# Antibody swaps against a Sphingomonas cytoskeletal protein

The target is a polymer-forming cytoskeletal protein from Sphingomonas.

Target sequence: MTDQAQTLPSAGTFSGIVDGDARVRAGSSLEVKGIIGGDLIVEDGAEVRISGIVDGRVRFDDAKVDITGIVGE

Starting antibody Fv, numbered sequentially along each chain: VH: EVQLVQSGAEVKKPGSSVKVSCKASGGTFSRYTISWVRQAPGQGLEWMGVILIIIDLTNYAQKFQGRVTITADESTSTAYMELSSLRSEDTAVYYCARSLLREFTIGYWGQGTLVTVSS VL: NFMLTQPHSVSESPGKTVTISCTRSSGSIGSRSVQWYQQRPGSAPTTVIYENNKRPSGVPDRFSGSIDSSSNSASLTISGLKTEDEADYYCQSLDLSLLAMVFGGGTKLTVL

In silico complex, binder last:
Amino acid sequence: MTDQAQTLPSAGTFSGIVDGDARVRAGSSLEVKGIIGGDLIVEDGAEVRISGIVDGRVRFDDAKVDITGIVGE
Amino acid sequence: EVQLVQSGAEVKKPGSSVKVSCKASGGTFSRYTISWVRQAPGQGLEWMGVILIIIDLTNYAQKFQGRVTITADESTSTAYMELSSLRSEDTAVYYCARSLLREFTIGYWGQGTLVTVSS
Amino acid sequence: NFMLTQPHSVSESPGKTVTISCTRSSGSIGSRSVQWYQQRPGSAPTTVIYENNKRPSGVPDRFSGSIDSSSNSASLTISGLKTEDEADYYCQSLDLSLLAMVFGGGTKLTVL
Repeated sequence: MTDQAQTLPSAGTFSGIVDGDARVRAGSSLEVKGIIGGDLIVEDGAEVRISGIVDGRVRFDDAKVDITGIVGE
Repeated sequence: EVQLVQSGAEVKKPGSSVKVSCKASGGTFSRYTISWVRQAPGQGLEWMGVILIIIDLTNYAQKFQGRVTITADESTSTAYMELSSLRSEDTAVYYCARSLLREFTIGYWGQGTLVTVSS
Repeated sequence: NFMLTQPHSVSESPGKTVTISCTRSSGSIGSRSVQWYQQRPGSAPTTVIYENNKRPSGVPDRFSGSIDSSSNSASLTISGLKTEDEADYYCQSLDLSLLAMVFGGGTKLTVL
């Protein structure tokens, strides 16, 4: 995991741009509608709906992830 | 295979507007990223703006802010670029271009549309 | 905000190898992928390299791309040069913070 990943809000909708990796903390319930320039790291116990763009990979183990947008590998 | 087919050449007077169309075929249009790039005679490629259709987001180069409008019509799979307050310096070939990958890399170019602005 | 700088022109004889450089002014060349476009006179550009070093279908393997982090640059290399390779070549990368495509100024390749 990268320590330089930008932590996203724990709830609501993120519509901004992250020019790098981003992190969704455990316990979050977040819609990611914006643009993530790197990987999206989703901590265990988080719920995320990805409706925007993740240029990198979506990395998670024990999290609820729903992808309707564009993601990388 | 993705194809981008643009509208035909136009001759315009200074002060008027032009709207160039870019019809896409292949793939899922709502997932496209479409940029508009122009090239004045003898010059290089100049980025004008982009539409990210899936998140309904447009962004324009500062040089064109206030004069350019980029839109998309999902029902016809067509993107548009409108440039207003035309000047002779706007004489150029206008291209639409589509990103192939989620990394915003361009894989496909339209054939270009010559817009001539003459007094 | 970064710029991509290319030599204005390069020339080389048929059968030889040419390398066209593309230097990024600030930030890492590796932060976003680099594309290369070929534009023959009177024609639309076509992509010859994407994602730093990949070739679209139909592009000969004598076209190759590379990244050099120490010089903060990308390179397009064309081996076995043919007269049909005479064209303008543009590098391009994404400035994600501005949602902008950044093009190099272009390099005119002359095959003598």

All structures and binding changes here are computed predictions, unconfirmed by measurement.

## Loops near target Asp19 and Asp55

What happens to binding in the light R32Q mutant?

Result: It likely drops sharply. Light Arg32 forms salt bridges with target Asp19 and Asp55, and lies against target Gly37, hydrogen bonding to its backbone. With glutamine, the antibody cannot be placed reliably on the target. This acidic patch probably needs arginine's charge and reach.

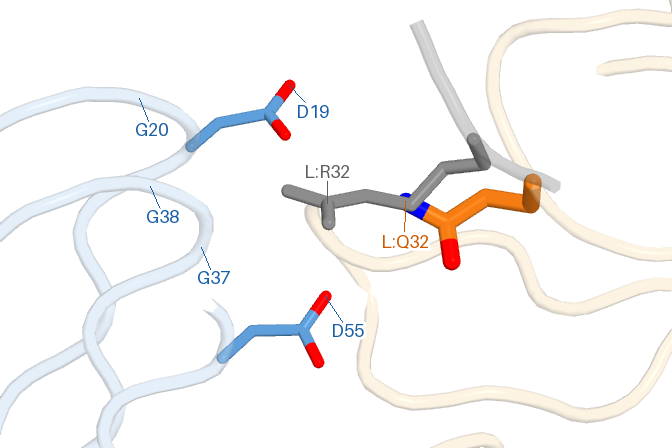
Light R32Q, with the old side chain gray, the new one orange, and target residues, including Asp19, Gly37 and Asp55, blue. These views use one predicted model apiece and draw its polar contacts as dashes; the text goes by what most predictions agree on, which may be fewer bonds.

Is the interaction likely to be reinforced by heavy E103R?

Result: No, it is likely left as is. Both residues hydrogen bond to target Asp55 through their backbone, which may explain why reversing the charge matters so little.

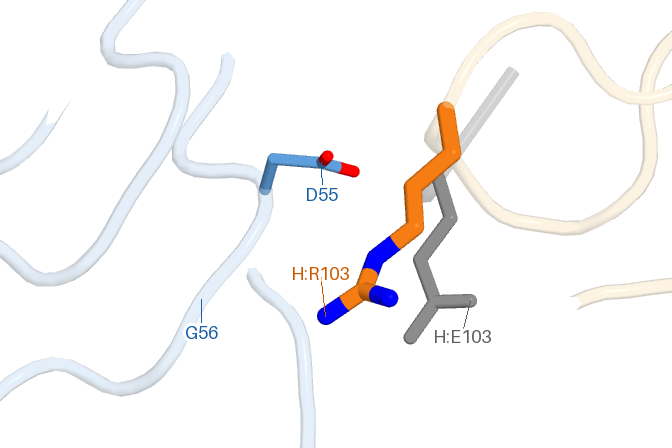
Heavy E103R with target Asp55 and Gly56.

Is the heavy E103Q + light A100V mutant expected to bind worse than the starting design?

Result: No, it is predicted to bind better, and it becomes the working design. Heavy Gln103 only grazes target Asp55, without the earlier backbone hydrogen bond, and neither residue at light 100 has a steady target contact. Removing a negative charge near an aspartate could help, but arginine brings no gain there, and neither swap is tested alone.

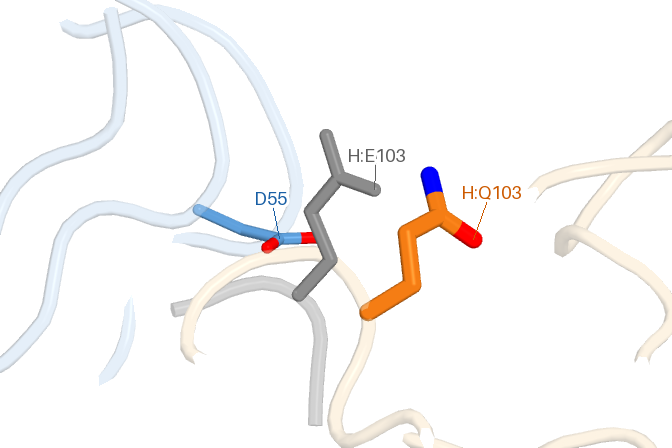
Heavy E103Q with target Asp55.

## The isoleucine patch and surrounding loops

Is the heavy T28I + light L94I mutant predicted to be the better binder?

Result: No, it is predicted to be comparable to the working design, which stays unchanged. Neither position keeps a steady hold on the target, before or after.

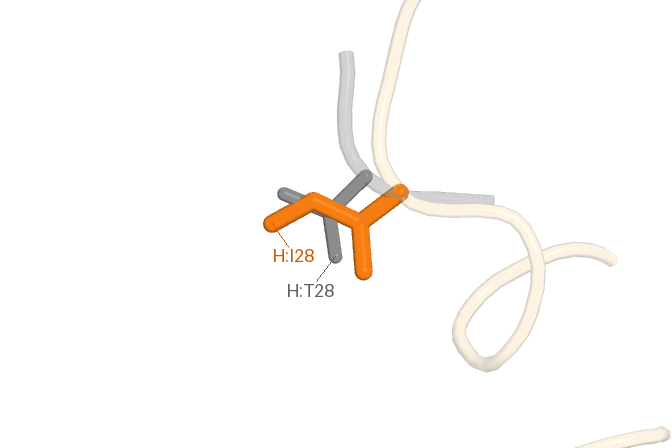
Heavy T28I, with no target residue close enough to draw.

If you try heavy R31E + light L96V + light S97A, what would you anticipate for binding?

Result: A steep predicted decline. Heavy Arg31 hydrogen bonds to the backbone of target Gly69 and rests on target Ile70. Light Leu96 covers target Ile17, Asp19 and Ile35, while light Ser97 brushes the first two. The mutant has no dependable bound model. The reversed charge and the shortened hydrophobic side chain are both plausible causes.

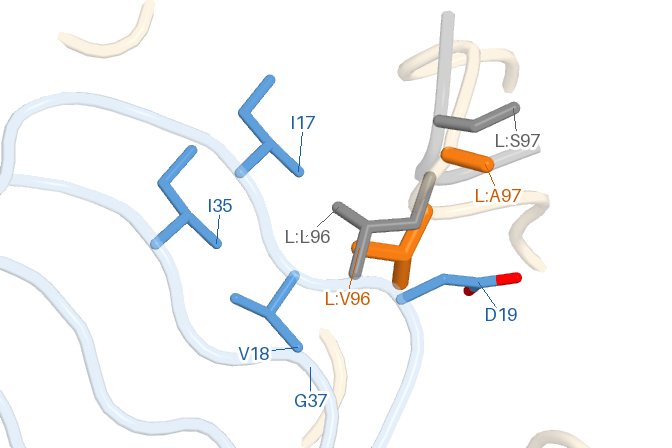
Light L96V + light S97A with target residues including Ile17, Asp19 and Ile35.

What happens to binding with heavy I54V + heavy L57Y?

Result: It likely goes down. Heavy Ile54 sits against target Ile53, Gly69 and Ile70, and the smaller valine loses the glycine contact. Heavy Tyr57 gives up leucine's faint touch on target Ile35. Either swap may loosen the fit against this hydrophobic surface.

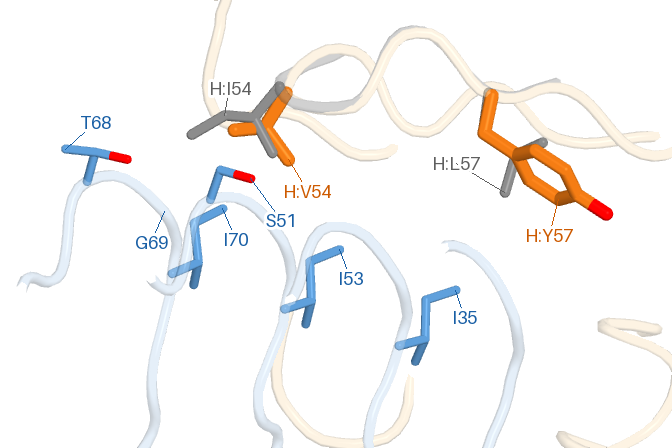
Heavy I54V + heavy L57Y with target residues including Ile35, Ile53, Gly69 and Ile70.

Is the interaction likely to be reinforced by light R32K + light S97D?

Result: No, it is likely undermined. Light Lys32 keeps the salt bridge to target Asp19 but loses target Asp55 and Gly37, suggesting that charge alone cannot replace arginine's branched hydrogen-bonding group. Light Asp97 also presses a negative charge against target Asp19, which serine only skims, so either swap could be responsible.

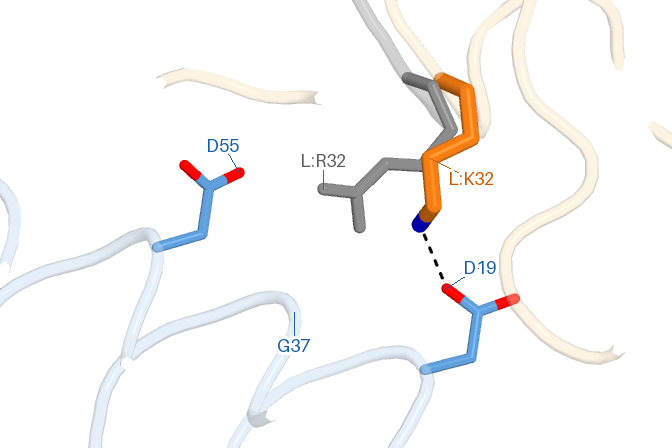
Light R32K with target Asp19, Gly37 and Asp55.

Is the heavy T33N + light L94I + light M101Y mutant expected to bind worse than the working design?

Result: No, it is predicted to bind better, and all three swaps carry forward. Heavy Asn33 gains a faint contact with target Ile53, while the two light positions still make no lasting target contact. Elsewhere, light Arg32 stops packing against target Gly37, and light Leu96 against target Ile17. These contacts do not explain the gain.

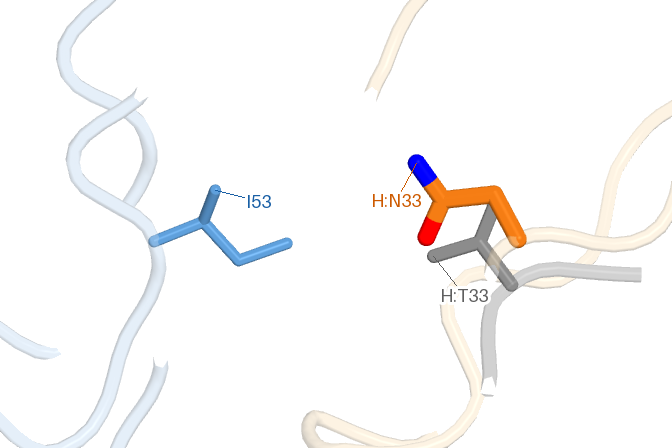
Heavy T33N with target Ile53.

Is the heavy S30N mutant predicted to be the better binder?

Result: No, it is predicted to be comparable, and the swap is not kept. Both small polar residues merely brush target Ile70.

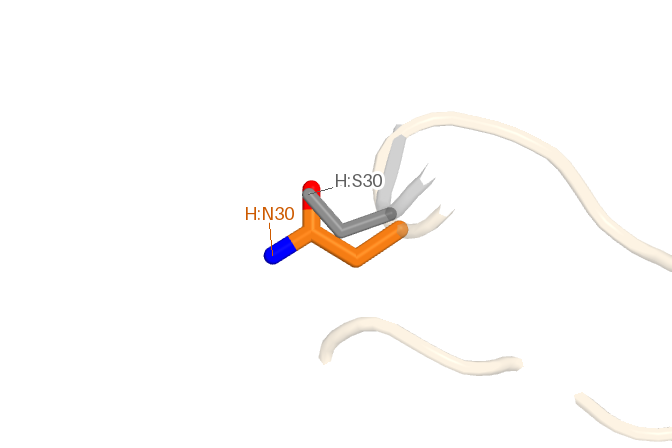
Heavy S30N, with no target residue near enough to show.

If you try light R32N + light S97Y, what would you anticipate for binding?

Result: A large predicted decline. In the working design, light Arg32 holds the backbone of target Gly37 and forms a salt bridge with target Asp55. Short, neutral asparagine offers only a hydrogen bond to target Asp19. Light Tyr97 skims target Ile17 and Asp19 as serine does, so losing arginine is the likelier cause.

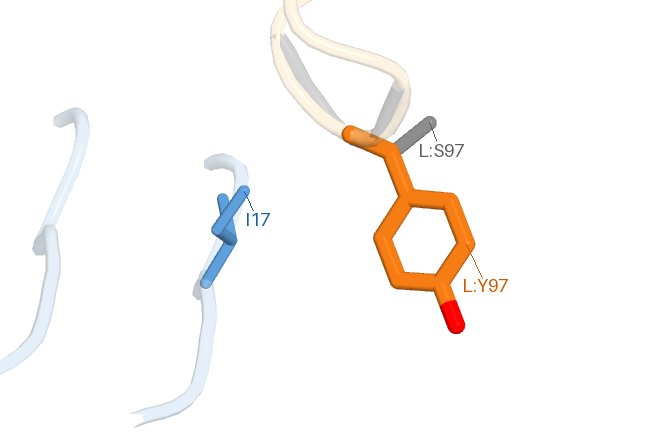
Light S97Y with target Ile17.

## Heavy CDR3 and the light loops

What happens to binding with heavy Q103H + heavy F104V + light R32Y?

Result: It likely falls a long way. Heavy Gln103 lies against target Ile53 and Ile70 and makes a backbone hydrogen bond to target Asp55, whereas histidine only rests on that aspartate. Heavy Val104 loses the phenylalanine's packing against target Ile35, Ile53 and Asp55. Light Tyr32 trades arginine's contacts for a hydrogen bond to target Asp19, and heavy Arg102 loses its bond to the backbone of target Asp55. No single swap can be blamed.

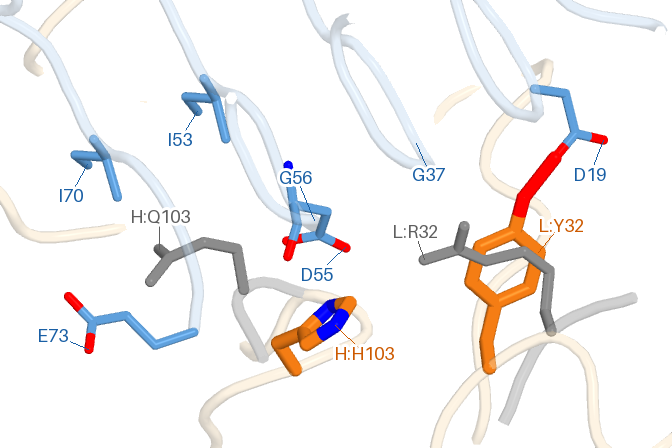
Light R32Y + heavy Q103H with target residues including Asp19, Gly37, Ile53 and Asp55.

Is the interaction likely to be reinforced by heavy L101R?

Result: No, it is likely unchanged, and leucine stays. Neither side chain engages the target steadily, so the added charge apparently finds no partner.

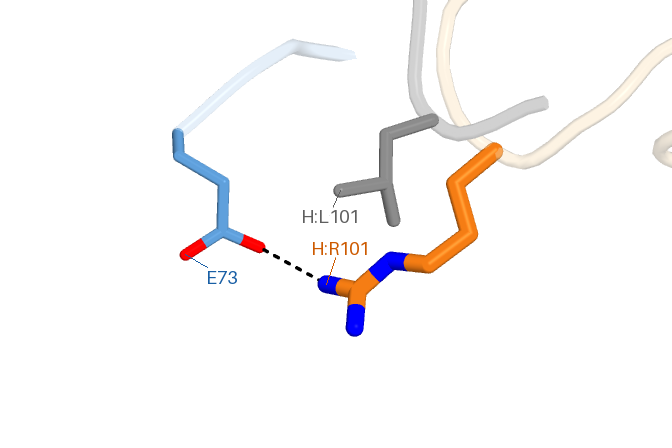
Heavy L101R with target Glu73.

Is the heavy Q103K + light S97V mutant expected to bind worse than the working design?

Result: Yes, it is predicted to be worse. Heavy Lys103 just grazes target Asp55, losing the backbone hydrogen bond and glutamine's packing against target Ile53 and Ile70. Light Val97 sits more firmly on target Asp19 than serine does, though a nonpolar group is a poor match for a carboxylate. Either could contribute.

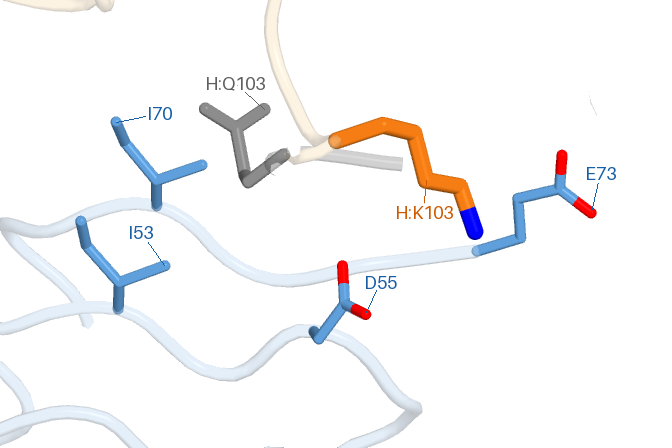
Heavy Q103K with target Ile53, Asp55, Ile70 and Glu73.

Is the heavy S99D mutant predicted to be the better binder?

Result: Yes, it is predicted to be better, and it becomes the working design. Neither residue has a steady target contact, but other contacts shift. Heavy Gln103 moves its packing from target Ile70 to Asp55, heavy Phe104 leaves target Ile53 and Asp55, and light Leu96 regains target Ile17. The benefit seems indirect, perhaps through the shape of the loop.

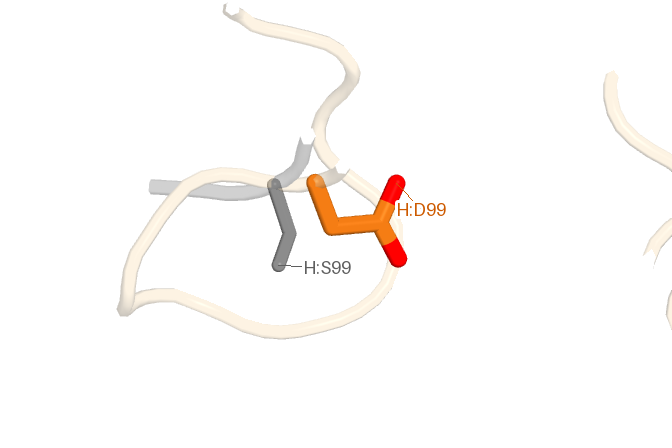
Heavy S99D, with no target residue close enough to draw.

If you try light R32Y alone, what would you anticipate for binding?

Result: A predicted decline. Tyrosine keeps the hydrogen bond to the backbone of target Gly37 and lies against that residue, but cannot form the salt bridge with target Asp55. That charge pair appears to matter.

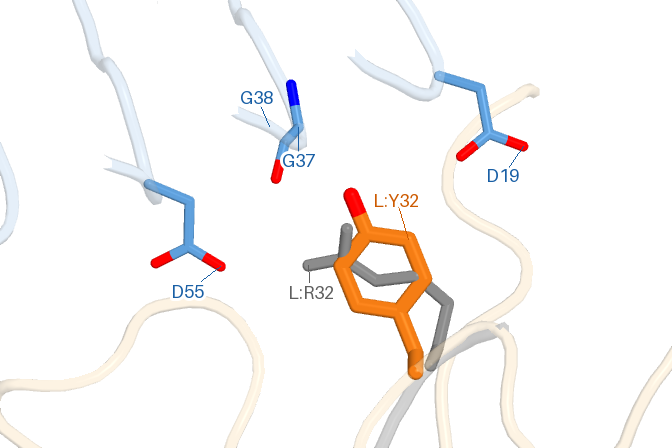
Light R32Y with target Asp19, Gly37, Gly38 and Asp55.

What happens to binding with heavy Q103E + light I94L + light Y101M?

Result: It likely drops steeply. Heavy Glu103 puts a negative charge against target Asp55, losing the backbone hydrogen bond and the contact with target Ile53. Heavy Arg102 also loses its salt bridge to target Asp55. Repulsion is a plausible cause, although the light reversions, which lack steady target contacts, may act indirectly.

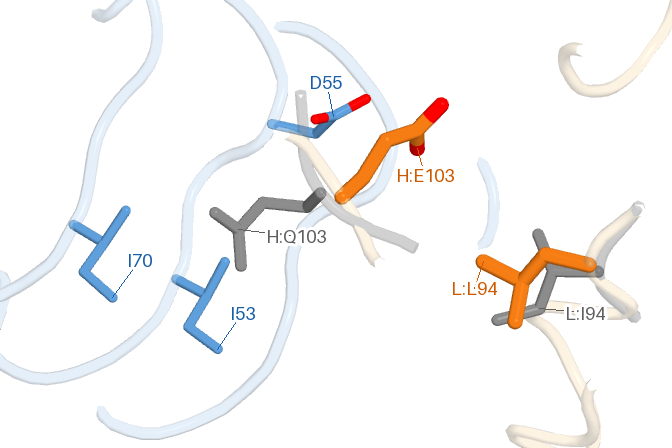
Heavy Q103E + light I94L with target Ile53, Asp55 and Ile70.

Is the interaction likely to be reinforced by heavy D99S + light V100A?

Result: No, it is likely weakened. Neither position holds the target directly. Heavy Gln103 shifts its packing from target Asp55 back to Ile70, heavy Phe104 returns to target Asp55, and light Leu96 loses target Ile17. This largely undoes the changes seen with heavy S99D, leaving the role of light Val100 unresolved.

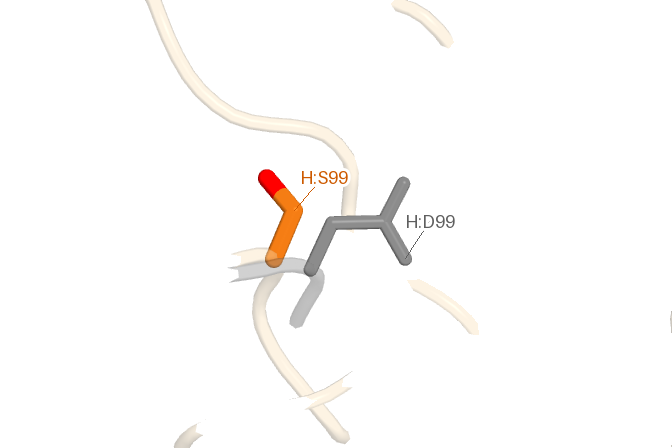
Heavy D99S, with no target residue near enough to show.

## The whole interface

The best design carries heavy T33N + S99D + E103Q and light L94I + A100V + M101Y. It is predicted to bind far better than the start, with a confidently modelled interface.

Final sequence: VH: EVQLVQSGAEVKKPGSSVKVSCKASGGTFSRYNISWVRQAPGQGLEWMGVILIIIDLTNYAQKFQGRVTITADESTSTAYMELSSLRSEDTAVYYCARDLLRQFTIGYWGQGTLVTVSS VL: NFMLTQPHSVSESPGKTVTISCTRSSGSIGSRSVQWYQQRPGSAPTTVIYENNKRPSGVPDRFSGSIDSSSNSASLTISGLKTEDEADYYCQSIDLSLLVYVFGGGTKLTVL

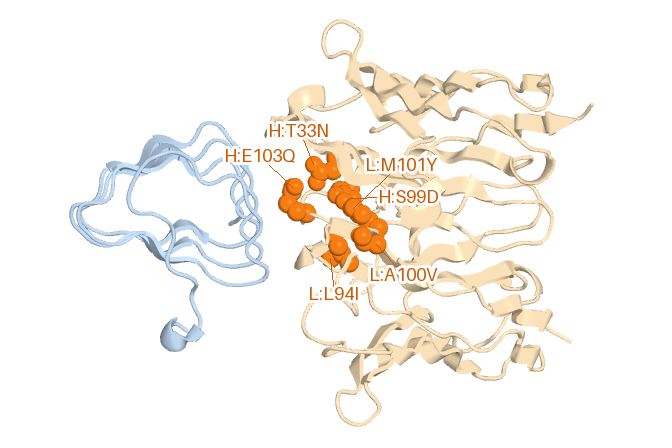
The final complex, with the target pale blue, the binder pale orange and side chains that differ from the start as orange spheres.

The predictions favor arginines at the target's acidic and backbone sites. Light Arg32 holds target Asp55 and Gly37, and every mutant replacing it fares worse. Heavy Arg102 also pairs with target Asp55, while heavy Arg31 engages target Gly69 and Ile70.

They also favor full-sized hydrophobic side chains over target Ile17, Ile35, Ile53 and Ile70, supplied by heavy Leu52, Ile54, Ile55 and Phe104 and light Leu96. Neutral glutamine suits heavy 103, and aspartate at heavy 99 is the only swap predicted to help on its own.

Although the evidence comes from combined swaps, the predictions argue against shrinking the hydrophobic contact residues or placing negative charge directly beside target Asp19 or Asp55.